Biochemist: The target is the Cas12f1-like TNB domain-containing protein from Methanomicrobiales.
Target sequence: MIRFHPSTSLTTRWIGVDLNTTGHVAVAADPKSGKVMKLGKNIHCVHSHSIKNCTKLYKEGKLWKLKKAKTRERKKFKSALHAICRQIVSFAEALGTGIKFERLFSPRYSHRKDHSGPFVFSFENDSFFSLQRQVERRALERGIPVIYVNPEYTSKRCSRCGHFGRRTKKHFECPHCGFVAHADVNAAFNIATTTVRNALPDFRTEIAADAPRLSKKNLRRIAQGSNEPGPSSPIMAFASHPVCENLLAVLQ
Starting binder sequence: MEILVEIKFKLGDHEYEIELAKHDNIYSIEVKTPDGGRKSIFETDDREEAIELFLLILFVLKKAIKEQ

In silico complex, binder last:
């Protein structure tokens, strides 16, 4: 393997966050410390109750009450996502890590909510996409990078040895190395260790041309980690990397 | 040469591009300057290293813009 600079090898630490439609909405895991955080228990139950109430109001033709019930559910759900987002970012901040998520497949249809029926929104894709955007925004404010990895095999792969195991509901078992774990915890560890080789960004990124004019002084301050969260953080690894100086030198 | 990812931004009155490119199994991060020139700021045969570094550059740019 060819290296063009003695310090080009990034030594970065990442938590992995698995998003689930059952049990806990999110499971965050740090492979280095072995720490795990499970978030959003019982959000499914609250959502199911709201659906039943909205269905009743719809059948009774109580359209004003239905509109109010949909609004209350949206507000409660946003509040729950805010809490989960804060805890994910705080977890990464305390550990000095970046955050890895699986890249979501978001069909255009899943972004179109049925506004005429008793249902407020799709719990799965709409809530996960919203949560990821909230985490991105909050993490950005705190100098915590967020990246997205290919979801392929993260639920099937053993996080200890890499061989395929068996998943039965929330139980994961690896016949190769004997690892036994909660399935969502195993997935979160896999996400944390999934390399960017399979995570090529599925987006063309364009910084808005009408944004306030970027200052070279401010860019230098941020690029060199003046407000760093910790010594092992990805931004601190970037700040000490020669590419940082090369970039700043090219940008007059 | 194959361009894998690109970022466009303004610094002062000038528009810049940063690109992740691949050529003969070498990954490079290249900056297209306002004068039409192109400079390589990092090269490696490690795809994972190049992508991770490019994403960190994107992160730094986003943060710098937000904090103005």
């Amino acid at each position: 393997m060819i290296r063009f600079h003695p310090s080009t090898s990034l030594t970065t630490r990442w938590i992995g966050v698995d998003l689930n439609t059952t049990g806990h909405v999110a499971v965050a895991a740090d492979p280095k410390s072995g720490k795990v955080m499970k978030l959003g228990k019982n959000i499914h139950c609250v959502h199911s109750h709201s659906i039943k109430n909205c269905t009743k109001l719809y059948k009774e033709g109580k359209l004003w009450k239905l509109k109010k019930a949909k609004t209350r559910e949206r507000k409660k759900f946003k509040s729950a996502l805010h809490a989960i987002c804060r805890q994910i970012v705080s977890f990464a901040e305390a550990l000095g890590t970046g955050i890895k998520f699986e890249r979501l497949f978001s069909p255009r249809y899943s972004h179109r909510k049925d506004h005429s029926g008793p249902f407020v929104f799709s719990f799965e894709n709409d809530s996960f996409f919203s949560l990821q955007r909230q985490v991105e925004r909050r993490a950005l404010e705190r100098g915590i990078p967020v990246i997205y990895v290919n979801p392929e095999y993260t639920s099937k792969r053993c996080s200890r040895c890499g061989h395929f195991g068996r998943r039965t509901k929330k139980h994961f078992e690896c016949p190769h190395c004997g690892f036994v774990a909660h399935a969502d915890v195993n997935a979160a560890f896999n996400i944390a260790t999934t390399t960017v080789r399979n995570a090529l960004p599925d987006f063309r990124t364009e910084i808005a041309a009408d944004a306030p004019r970027l200052s070279k002084k401010n860019l230098r301050r941020i690029a060199q980690g003046s407000n760093e969260p910790g010594p092992s953080s990805p931004i601190m690894a970037f700040a000490s990397h020669p590419v940082c100086e090369n970039l700043l030198a090219v940008l007059q | 040469m194959e361009i894998l990812v690109e970022i466009k931004f303004k610094l002062g009155d000038h528009e810049y591009e940063i690109e992740l490119a691949k050529h003969d199994n070498i990954y490079s991060i290249e900056v297209k300057t306002p004068d039409g020139g192109r400079k390589s700021i990092f090269e490696t045969d490690d795809r994972e290293e190049a992508i991770e570094l490019f994403l960190l550059i994107l992160f730094v740019l986003k943060k710098a813009i937000k904090e103005q």
Everything said here about structure or binding is a model's prediction, and none of it has been tested at the bench. The first design carries D45N, a mutation in a binder loop. How does it compare with the start?

Structural biologist: It is predicted to be neutral, so the starting sequence remains the best design so far. Asp45 has no steady contact with the target, and neither does Asn45. The mutation removes a negative charge, but probably at a place where the target hardly senses it.

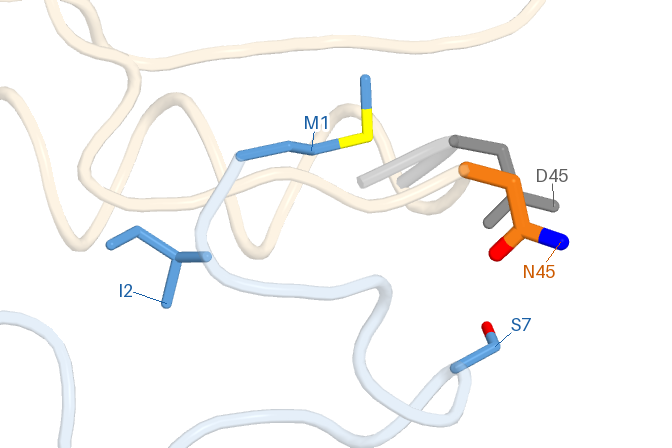
Close-up of D45N, with the old side chain in gray, the new one in orange and target residues Met1, Ile2 and Ser7 in blue. Each close-up shows one of several predicted models, with close polar atoms joined by dashes; the text goes by what most predictions agree on, which may be fewer bonds.

Biochemist: The next design returns to Asp45 and carries L61I + I65L, both on the binder's long helix. What does exchanging these two similar side chains do?

Structural biologist: This design is superior by the score, and both mutations are carried forward. Leu61 packs against the target's Leu219, while Ile61 lies against Ile207 instead. Ile65 touches Ile207 and Leu214; Leu65 keeps both and adds Ala211 and Pro212. All four side chains are greasy, so the gain may come from a better fit of shape, mostly visible at position 65. The two mutations were made together, so neither can be credited alone.

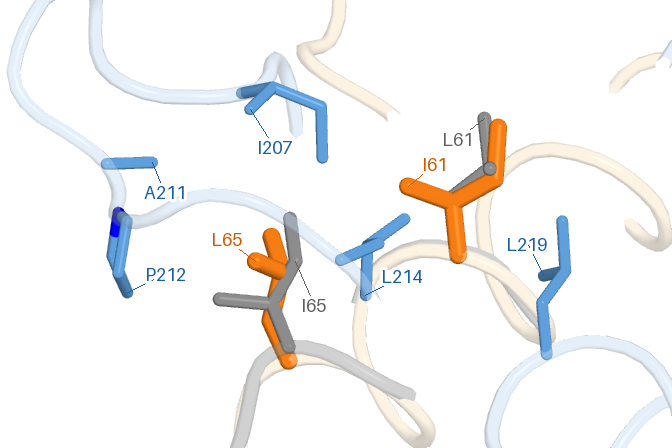
Close-up of L61I + I65L, with target residues Ile207, Ala211, Pro212, Leu214 and Leu219.

Biochemist: Now V60L + Q68N. Residue 60 is on the same helix, and residue 68 is the binder's last. Is a longer greasy side chain plus a shorter amide an improvement?

Structural biologist: No, the design is a poorer predicted binder, and Val60 and Gln68 stay. Val60 packs against the target's Ile222, Ala223 and Phe238. The side chain of Gln68 hydrogen-bonds to the backbone of Arg213 and Ser215 and rests on Leu214. The model can't place the new version reliably, so there are no new contacts to compare. One possibility is that Leu60 is too bulky for its spot and Asn68 too short to reach as Gln68 does, but the pair can't be separated.

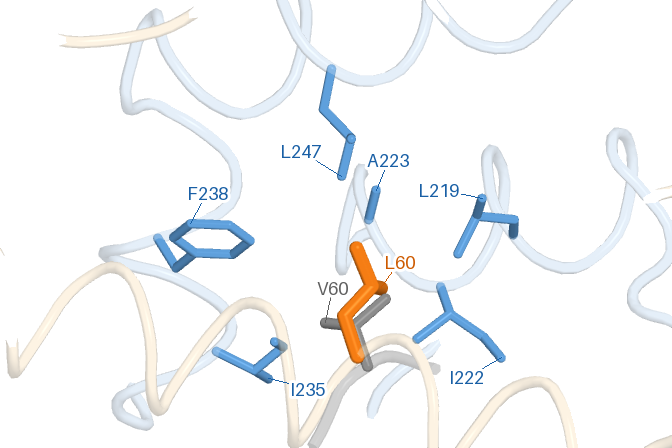
Close-up of V60L, with target residues Leu219, Ile222, Ala223, Ile235, Phe238 and Leu247.

Biochemist: The next design has L11K + F42T, one mutation on strand 1 and one on strand 4. Both replace a greasy side chain with a polar one. What is the prediction?

Structural biologist: Predicted affinity is far lower, so neither is kept. Leu11 packs against the target's Leu214, Lys216, Leu219 and Leu251, and Phe42 against His241 and Val243. With the mutations, the model no longer settles on a dependable arrangement. A likely reason is that Lys11 brings a positive charge to a greasy patch that already includes the target's Lys216, though the loss of Phe42 may matter as much.

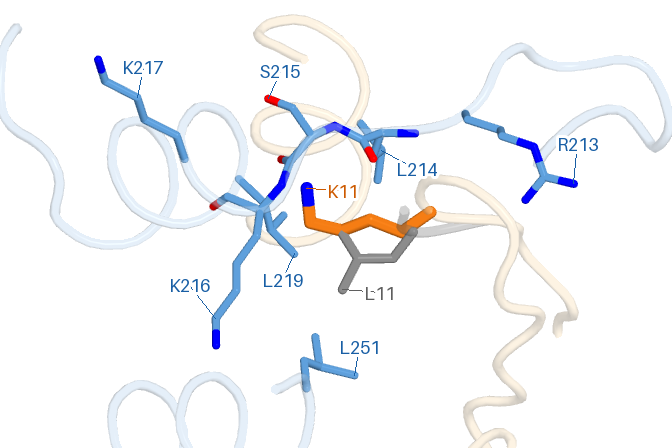
Close-up of L11K, laid onto the earlier design's pose, with target residues Arg213, Leu214, Ser215, Lys216, Lys217, Leu219 and Leu251.

Biochemist: Position 42 comes up again in F42Y + K63Y. Phe42 keeps its aromatic ring but gains a hydroxyl, and Lys63, on the helix, becomes aromatic. Does that work?

Structural biologist: The design underperforms in silico, and the best design so far is unchanged. Tyr42 still packs against the target's His241 and Val243. Lys63 is different: its side chain hydrogen-bonds to the backbone of Leu140 and Glu141, and Tyr63 loses those bonds. In return, Tyr63 reaches Ile235 and hydrogen-bonds to Glu228, while still touching Gly143 and Ile222. Losing the lysine's positive charge beside the acidic Glu141 and Glu228 may be part of the cost, but the added hydroxyl at position 42 can't be ruled out.

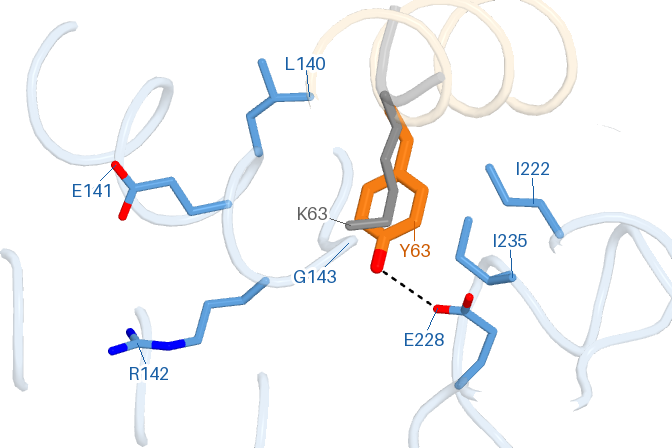
Close-up of K63Y, with target residues Leu140, Glu141, Arg142, Gly143, Ile222, Glu228 and Ile235.

Biochemist: Next is Y16E + E43Q. Tyr16 is on strand 2 and Glu43 on strand 4, so one mutation adds a negative charge and the other removes one.

Structural biologist: Together they are predicted to be strongly deleterious, and both are dropped. Tyr16 packs against the target's Leu251, and Glu43 lies against Arg3. The new complex isn't predicted with any confidence. Both changes look unfavorable on simple grounds: Glu16 puts a charge against a greasy leucine, and Gln43 gives up the charge that suits an arginine. Which one does more harm is unknown.

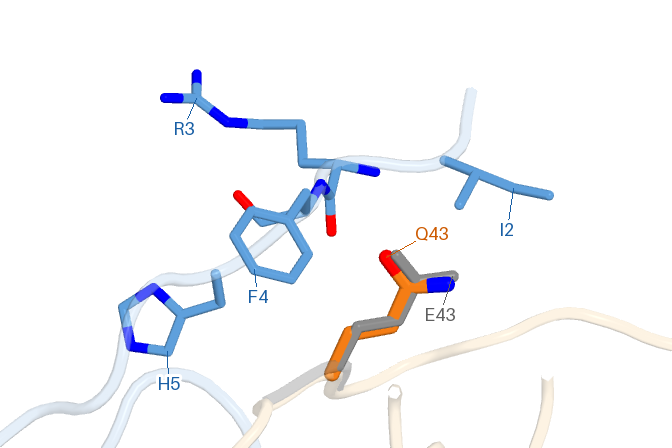
Close-up of E43Q, laid onto the earlier design's pose, with target residues Ile2, Arg3, Phe4 and His5.

Biochemist: D13Q + K62N removes a charge at each site, a negative one in a loop and a positive one on the helix. What happens to the score?

Structural biologist: It falls a long way, and Asp13 and Lys62 stay. Asp13 makes only marginal contact with the target's Arg213 in the best design so far, although it forms a salt bridge there in the starting one. Lys62 packs along Thr205 and Ile207. The mutated complex has no trustworthy pose. Gln13 can't offer Arg213 an opposite charge, and Asn62 is much shorter than lysine; either could contribute, but such modest contacts don't fully explain so large a drop.

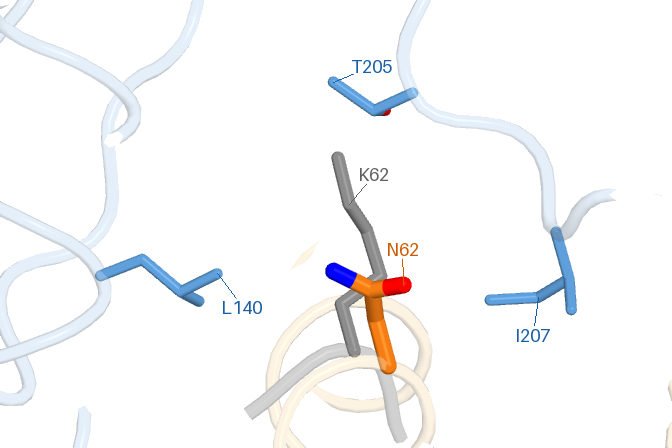
Close-up of K62N, laid onto the earlier design's pose, with target residues Leu140, Thr205 and Ile207.

Biochemist: I41A + I57F changes size in opposite directions, smaller on strand 4 and larger on the helix. How does the target take it?

Structural biologist: Badly: this is a far poorer predicted binder, and both isoleucines remain. Ile41 packs against the target's Val243, Asn246, Leu247 and Val250, and its backbone also hydrogen-bonds to Asn246. Ile57 packs against Phe238 and Leu247. The model finds no convincing placement for the new pair. Ala41 probably leaves a gap where isoleucine filled space, while Phe57 may be too large, but the design doesn't tell the two apart.

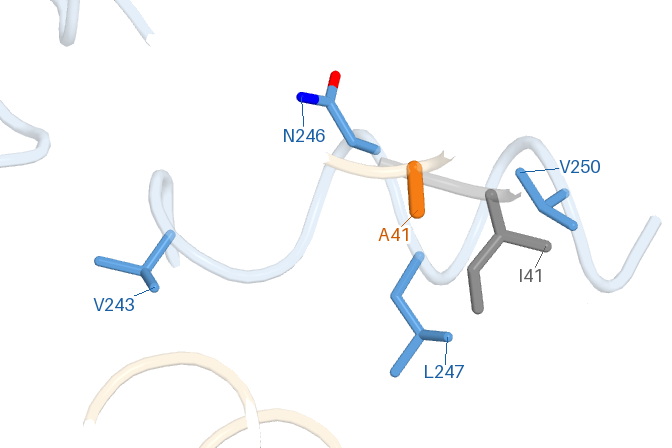
Close-up of I41A, with target residues Val243, Asn246, Leu247 and Val250.

Biochemist: R47L is a single mutation at the start of the helix. It trades a long, positively charged side chain for a greasy one. What is the effect?

Structural biologist: It outperforms the best design so far by a wide margin in silico, and Leu47 is carried forward. Arg47 makes only slight contact with the target's Arg197 and Asn198, whereas Leu47 packs against Arg197. Nearby, Ile51 now reaches Arg197 too. The likely reason is charge: two arginines repel each other, and leucine ends that while still covering the target's side chain. As the only mutation in this design, it accounts for the whole predicted gain.

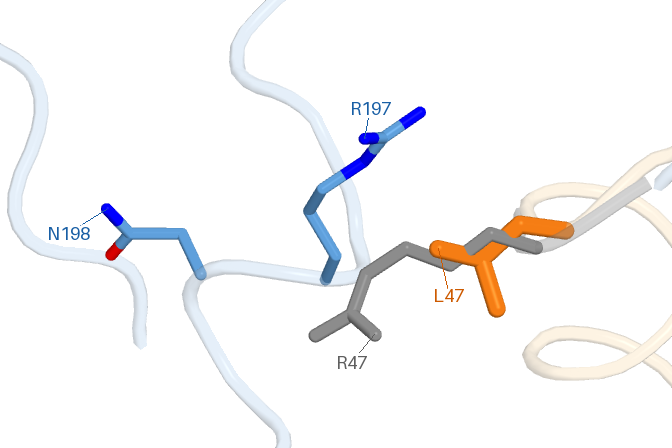
Close-up of R47L, with target residues Arg197 and Asn198.

Biochemist: With Leu47 in place, L4D + L11W alters strand 1 twice. Leu4 becomes acidic, and Leu11 becomes a large aromatic.

Structural biologist: The design is far inferior by the score, and both leucines are kept. Leu4 meets the target through its backbone, which hydrogen-bonds to Arg204. Leu11 packs against Leu214, Lys216, Leu219 and Leu251. No reliable pose comes out for the mutant. Trp11 is greasy, so polarity can't be its problem; it may simply be too big for the space leucine fills. Asp4 could also be to blame.

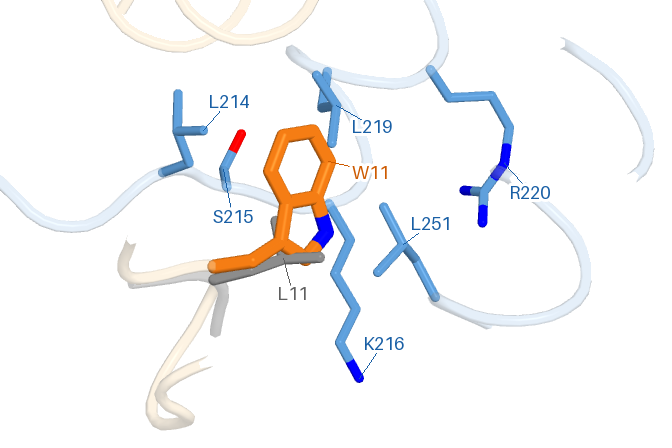
Close-up of L11W, laid onto the earlier design's pose, with target residues Leu214, Ser215, Lys216, Leu219, Arg220 and Leu251.

Biochemist: E48D + L56M makes two conservative changes on the helix. Asp48 keeps the charge on a shorter side chain, and Met56 stays greasy but is more flexible. Is there a difference?

Structural biologist: Yes, predicted affinity is higher, and both mutations join the best design so far. Asp48 keeps the hydrogen bond to the target's Thr195 and the salt bridge with Arg197, though it loses Glu48's hydrogen bond to the backbone of Val196. Leu56 packs against Leu10, Pro234 and Phe238; Met56 keeps these and adds Pro145 and Ile235. The extra greasy contact at position 56 is a plausible source of the gain, but the design doesn't isolate it from E48D.

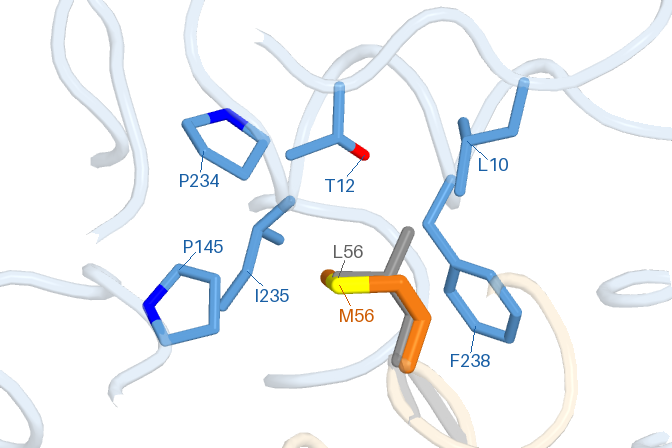
Close-up of L56M, with target residues Leu10, Thr12, Pro145, Pro234, Ile235 and Phe238.

Biochemist: E52D + I57L is a similarly gentle pair on the helix, again shortening an acid and reshaping a greasy side chain.

Structural biologist: This time the pair is predicted to be highly deleterious, and neither is kept. The side chain of Glu52 hydrogen-bonds to the target's Thr12, at both its side chain and its backbone, and also packs against Leu10. Ile57 rests on Phe238 and Leu247. The mutant can't be placed with confidence. Asp52 has the right charge but may be too short to reach Thr12. What Leu57 contributes is unclear.

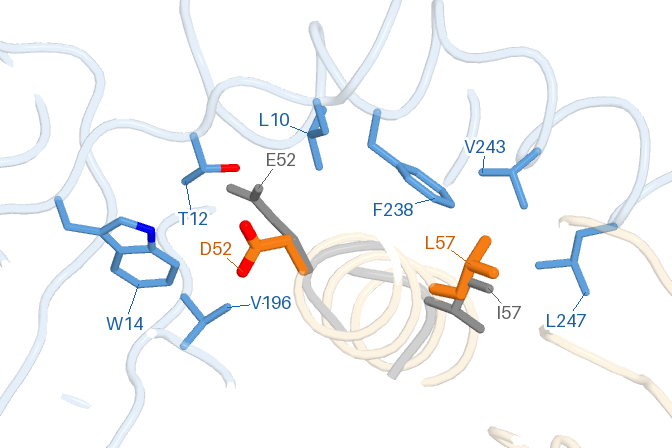
Close-up of E52D + I57L, laid onto the earlier design's pose, with target residues Leu10, Thr12, Trp14, Val196, Phe238, Val243 and Leu247.

Biochemist: K10V + V60A returns to position 60 with a smaller side chain, and replaces a lysine on strand 1 with valine. Where does that land?

Structural biologist: It is a poorer predicted binder, so Lys10 and Val60 stay. Val10 still packs against the target's Arg213 and keeps the backbone pairing with Leu214. Ala60 holds on to Phe238 but loses Ile222 and Ala223, which fits its smaller size. That makes V60A the more visible loss, though the contacts don't prove K10V harmless.

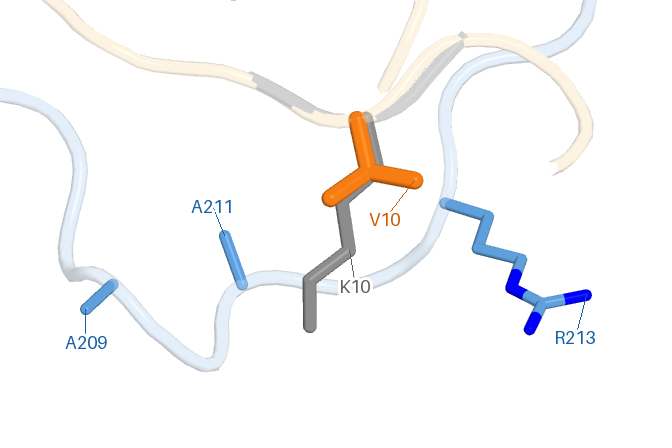
Close-up of K10V, with target residues Ala209, Ala211 and Arg213.

Biochemist: V5D stands alone: a greasy residue on strand 1 becomes acidic. What does the model say?

Structural biologist: It makes no real difference to the score, and the best design so far keeps Val5. Val5 packs against the target's Leu200 and Phe203, while Asp5 only grazes Leu200, Pro201 and Asp202. That looks like a loss, and the contacts don't explain why the score holds steady. The model seems to ask little of this position.

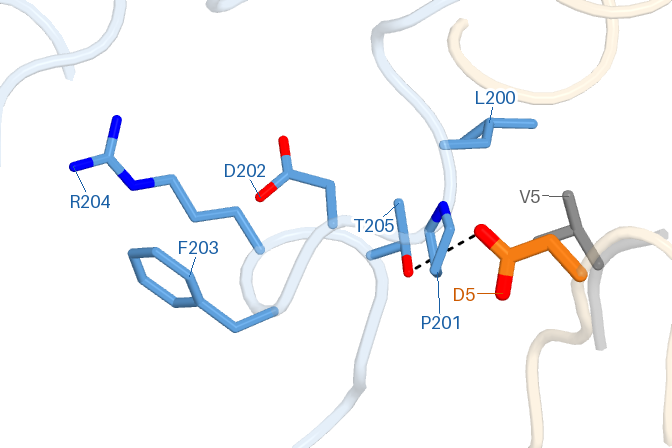
Close-up of V5D, with target residues Leu200, Pro201, Asp202, Phe203, Arg204 and Thr205.

Biochemist: F42V + K63R revisits two earlier positions. Phe42 becomes smaller and loses its ring, while Lys63 keeps its positive charge as arginine.

Structural biologist: The design is far inferior in silico, and both original residues stay. Arg63 keeps all of Lys63's contacts, including the hydrogen bonds to the backbone of Leu140 and Glu141, and adds a salt bridge with the target's Glu228. Phe42 packs against His5, His241 and Val243, but Val42 touches only Val243. The smaller, non-aromatic side chain is therefore the likelier weakness, though the two mutations were not separated.

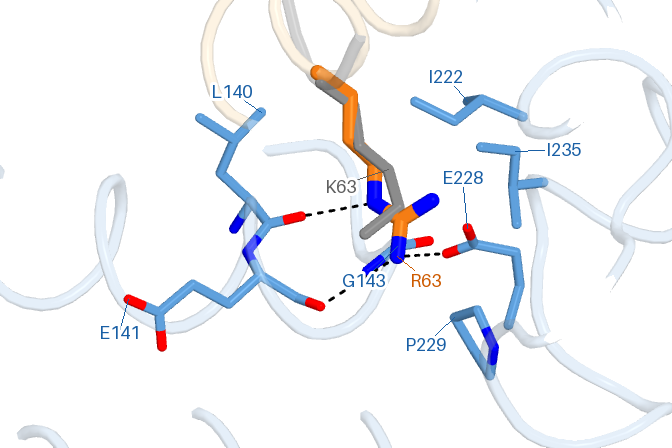
Close-up of K63R, with target residues Leu140, Glu141, Gly143, Ile222, Glu228, Pro229 and Ile235.

Biochemist: L53F + V60Q puts a larger aromatic and a polar amide on the helix. How does it fare?

Structural biologist: Predicted affinity is much lower, and neither mutation is adopted. Leu53 packs against the target's Leu10 and His241, and Val60 against Ile222, Ala223 and Phe238. The model gives no dependable pose for the mutant. Gln60 would set a polar group among greasy neighbors, a reasonable suspect, but Phe53 may also be too large.

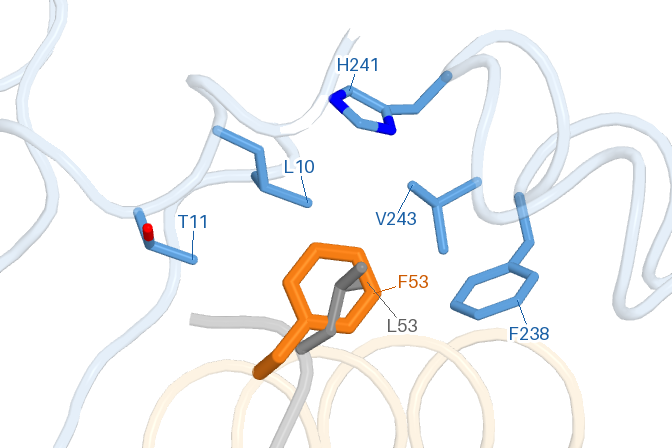
Close-up of L53F, with target residues Leu10, Thr11, Phe238, His241 and Val243.

Biochemist: Which design is the best overall, then?

Structural biologist: The one carrying L61I + I65L, R47L and E48D + L56M. It is predicted to be a far better binder than the starting design.
Final binder sequence: MEILVEIKFKLGDHEYEIELAKHDNIYSIEVKTPDGGRKSIFETDDLDEAIELFLMILFVIKKALKEQ

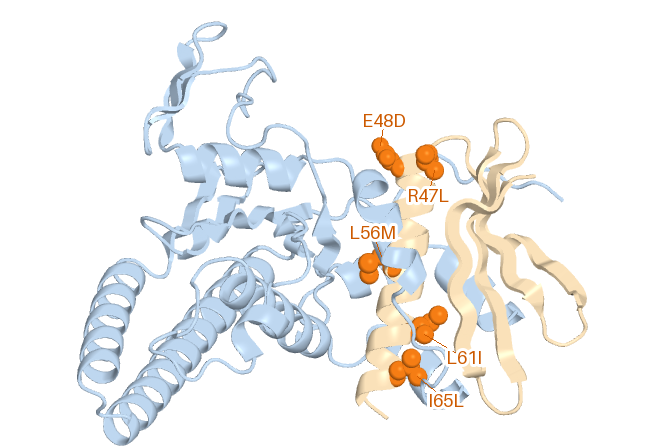
The whole final complex, with the target in pale blue, the binder in pale orange and the side chains that differ from the start as orange spheres.

Biochemist: What does this target want from a binder?

Structural biologist: The predictions favor a long, greasy helix face backed by greasy strand residues, with charges only where the target offers a partner. On the helix, Met56, Ile57, Val60, Ile61 and Leu65 cover target residues such as Phe238, Ile222, Ile207 and Leu214. Size seems to matter at position 60, where leucine, alanine and glutamine all appear in lower-scoring designs, each alongside a second mutation. On the strands, Leu11, Ile41 and Phe42 are best left alone; every replacement tried there sits in a worse design, again always in a pair.

For charge, the clearest lesson is Arg197 on the target: a greasy Leu47 is favored over arginine, and an acid at position 48 forms a salt bridge with it. Glu52, with its reach to Thr12, and Lys63, which bonds to the backbone of Leu140 and Glu141, also look worth keeping. Glu43 near Arg3 and Asp13 near Arg213 probably belong with them, on weaker evidence.

What to avoid is a positive charge facing Arg197, polar or charged side chains in the greasy patches, and changes of size where the fit is already close. Positions 5 and 45 look tolerant, since the single mutation tried at each leaves the score about the same.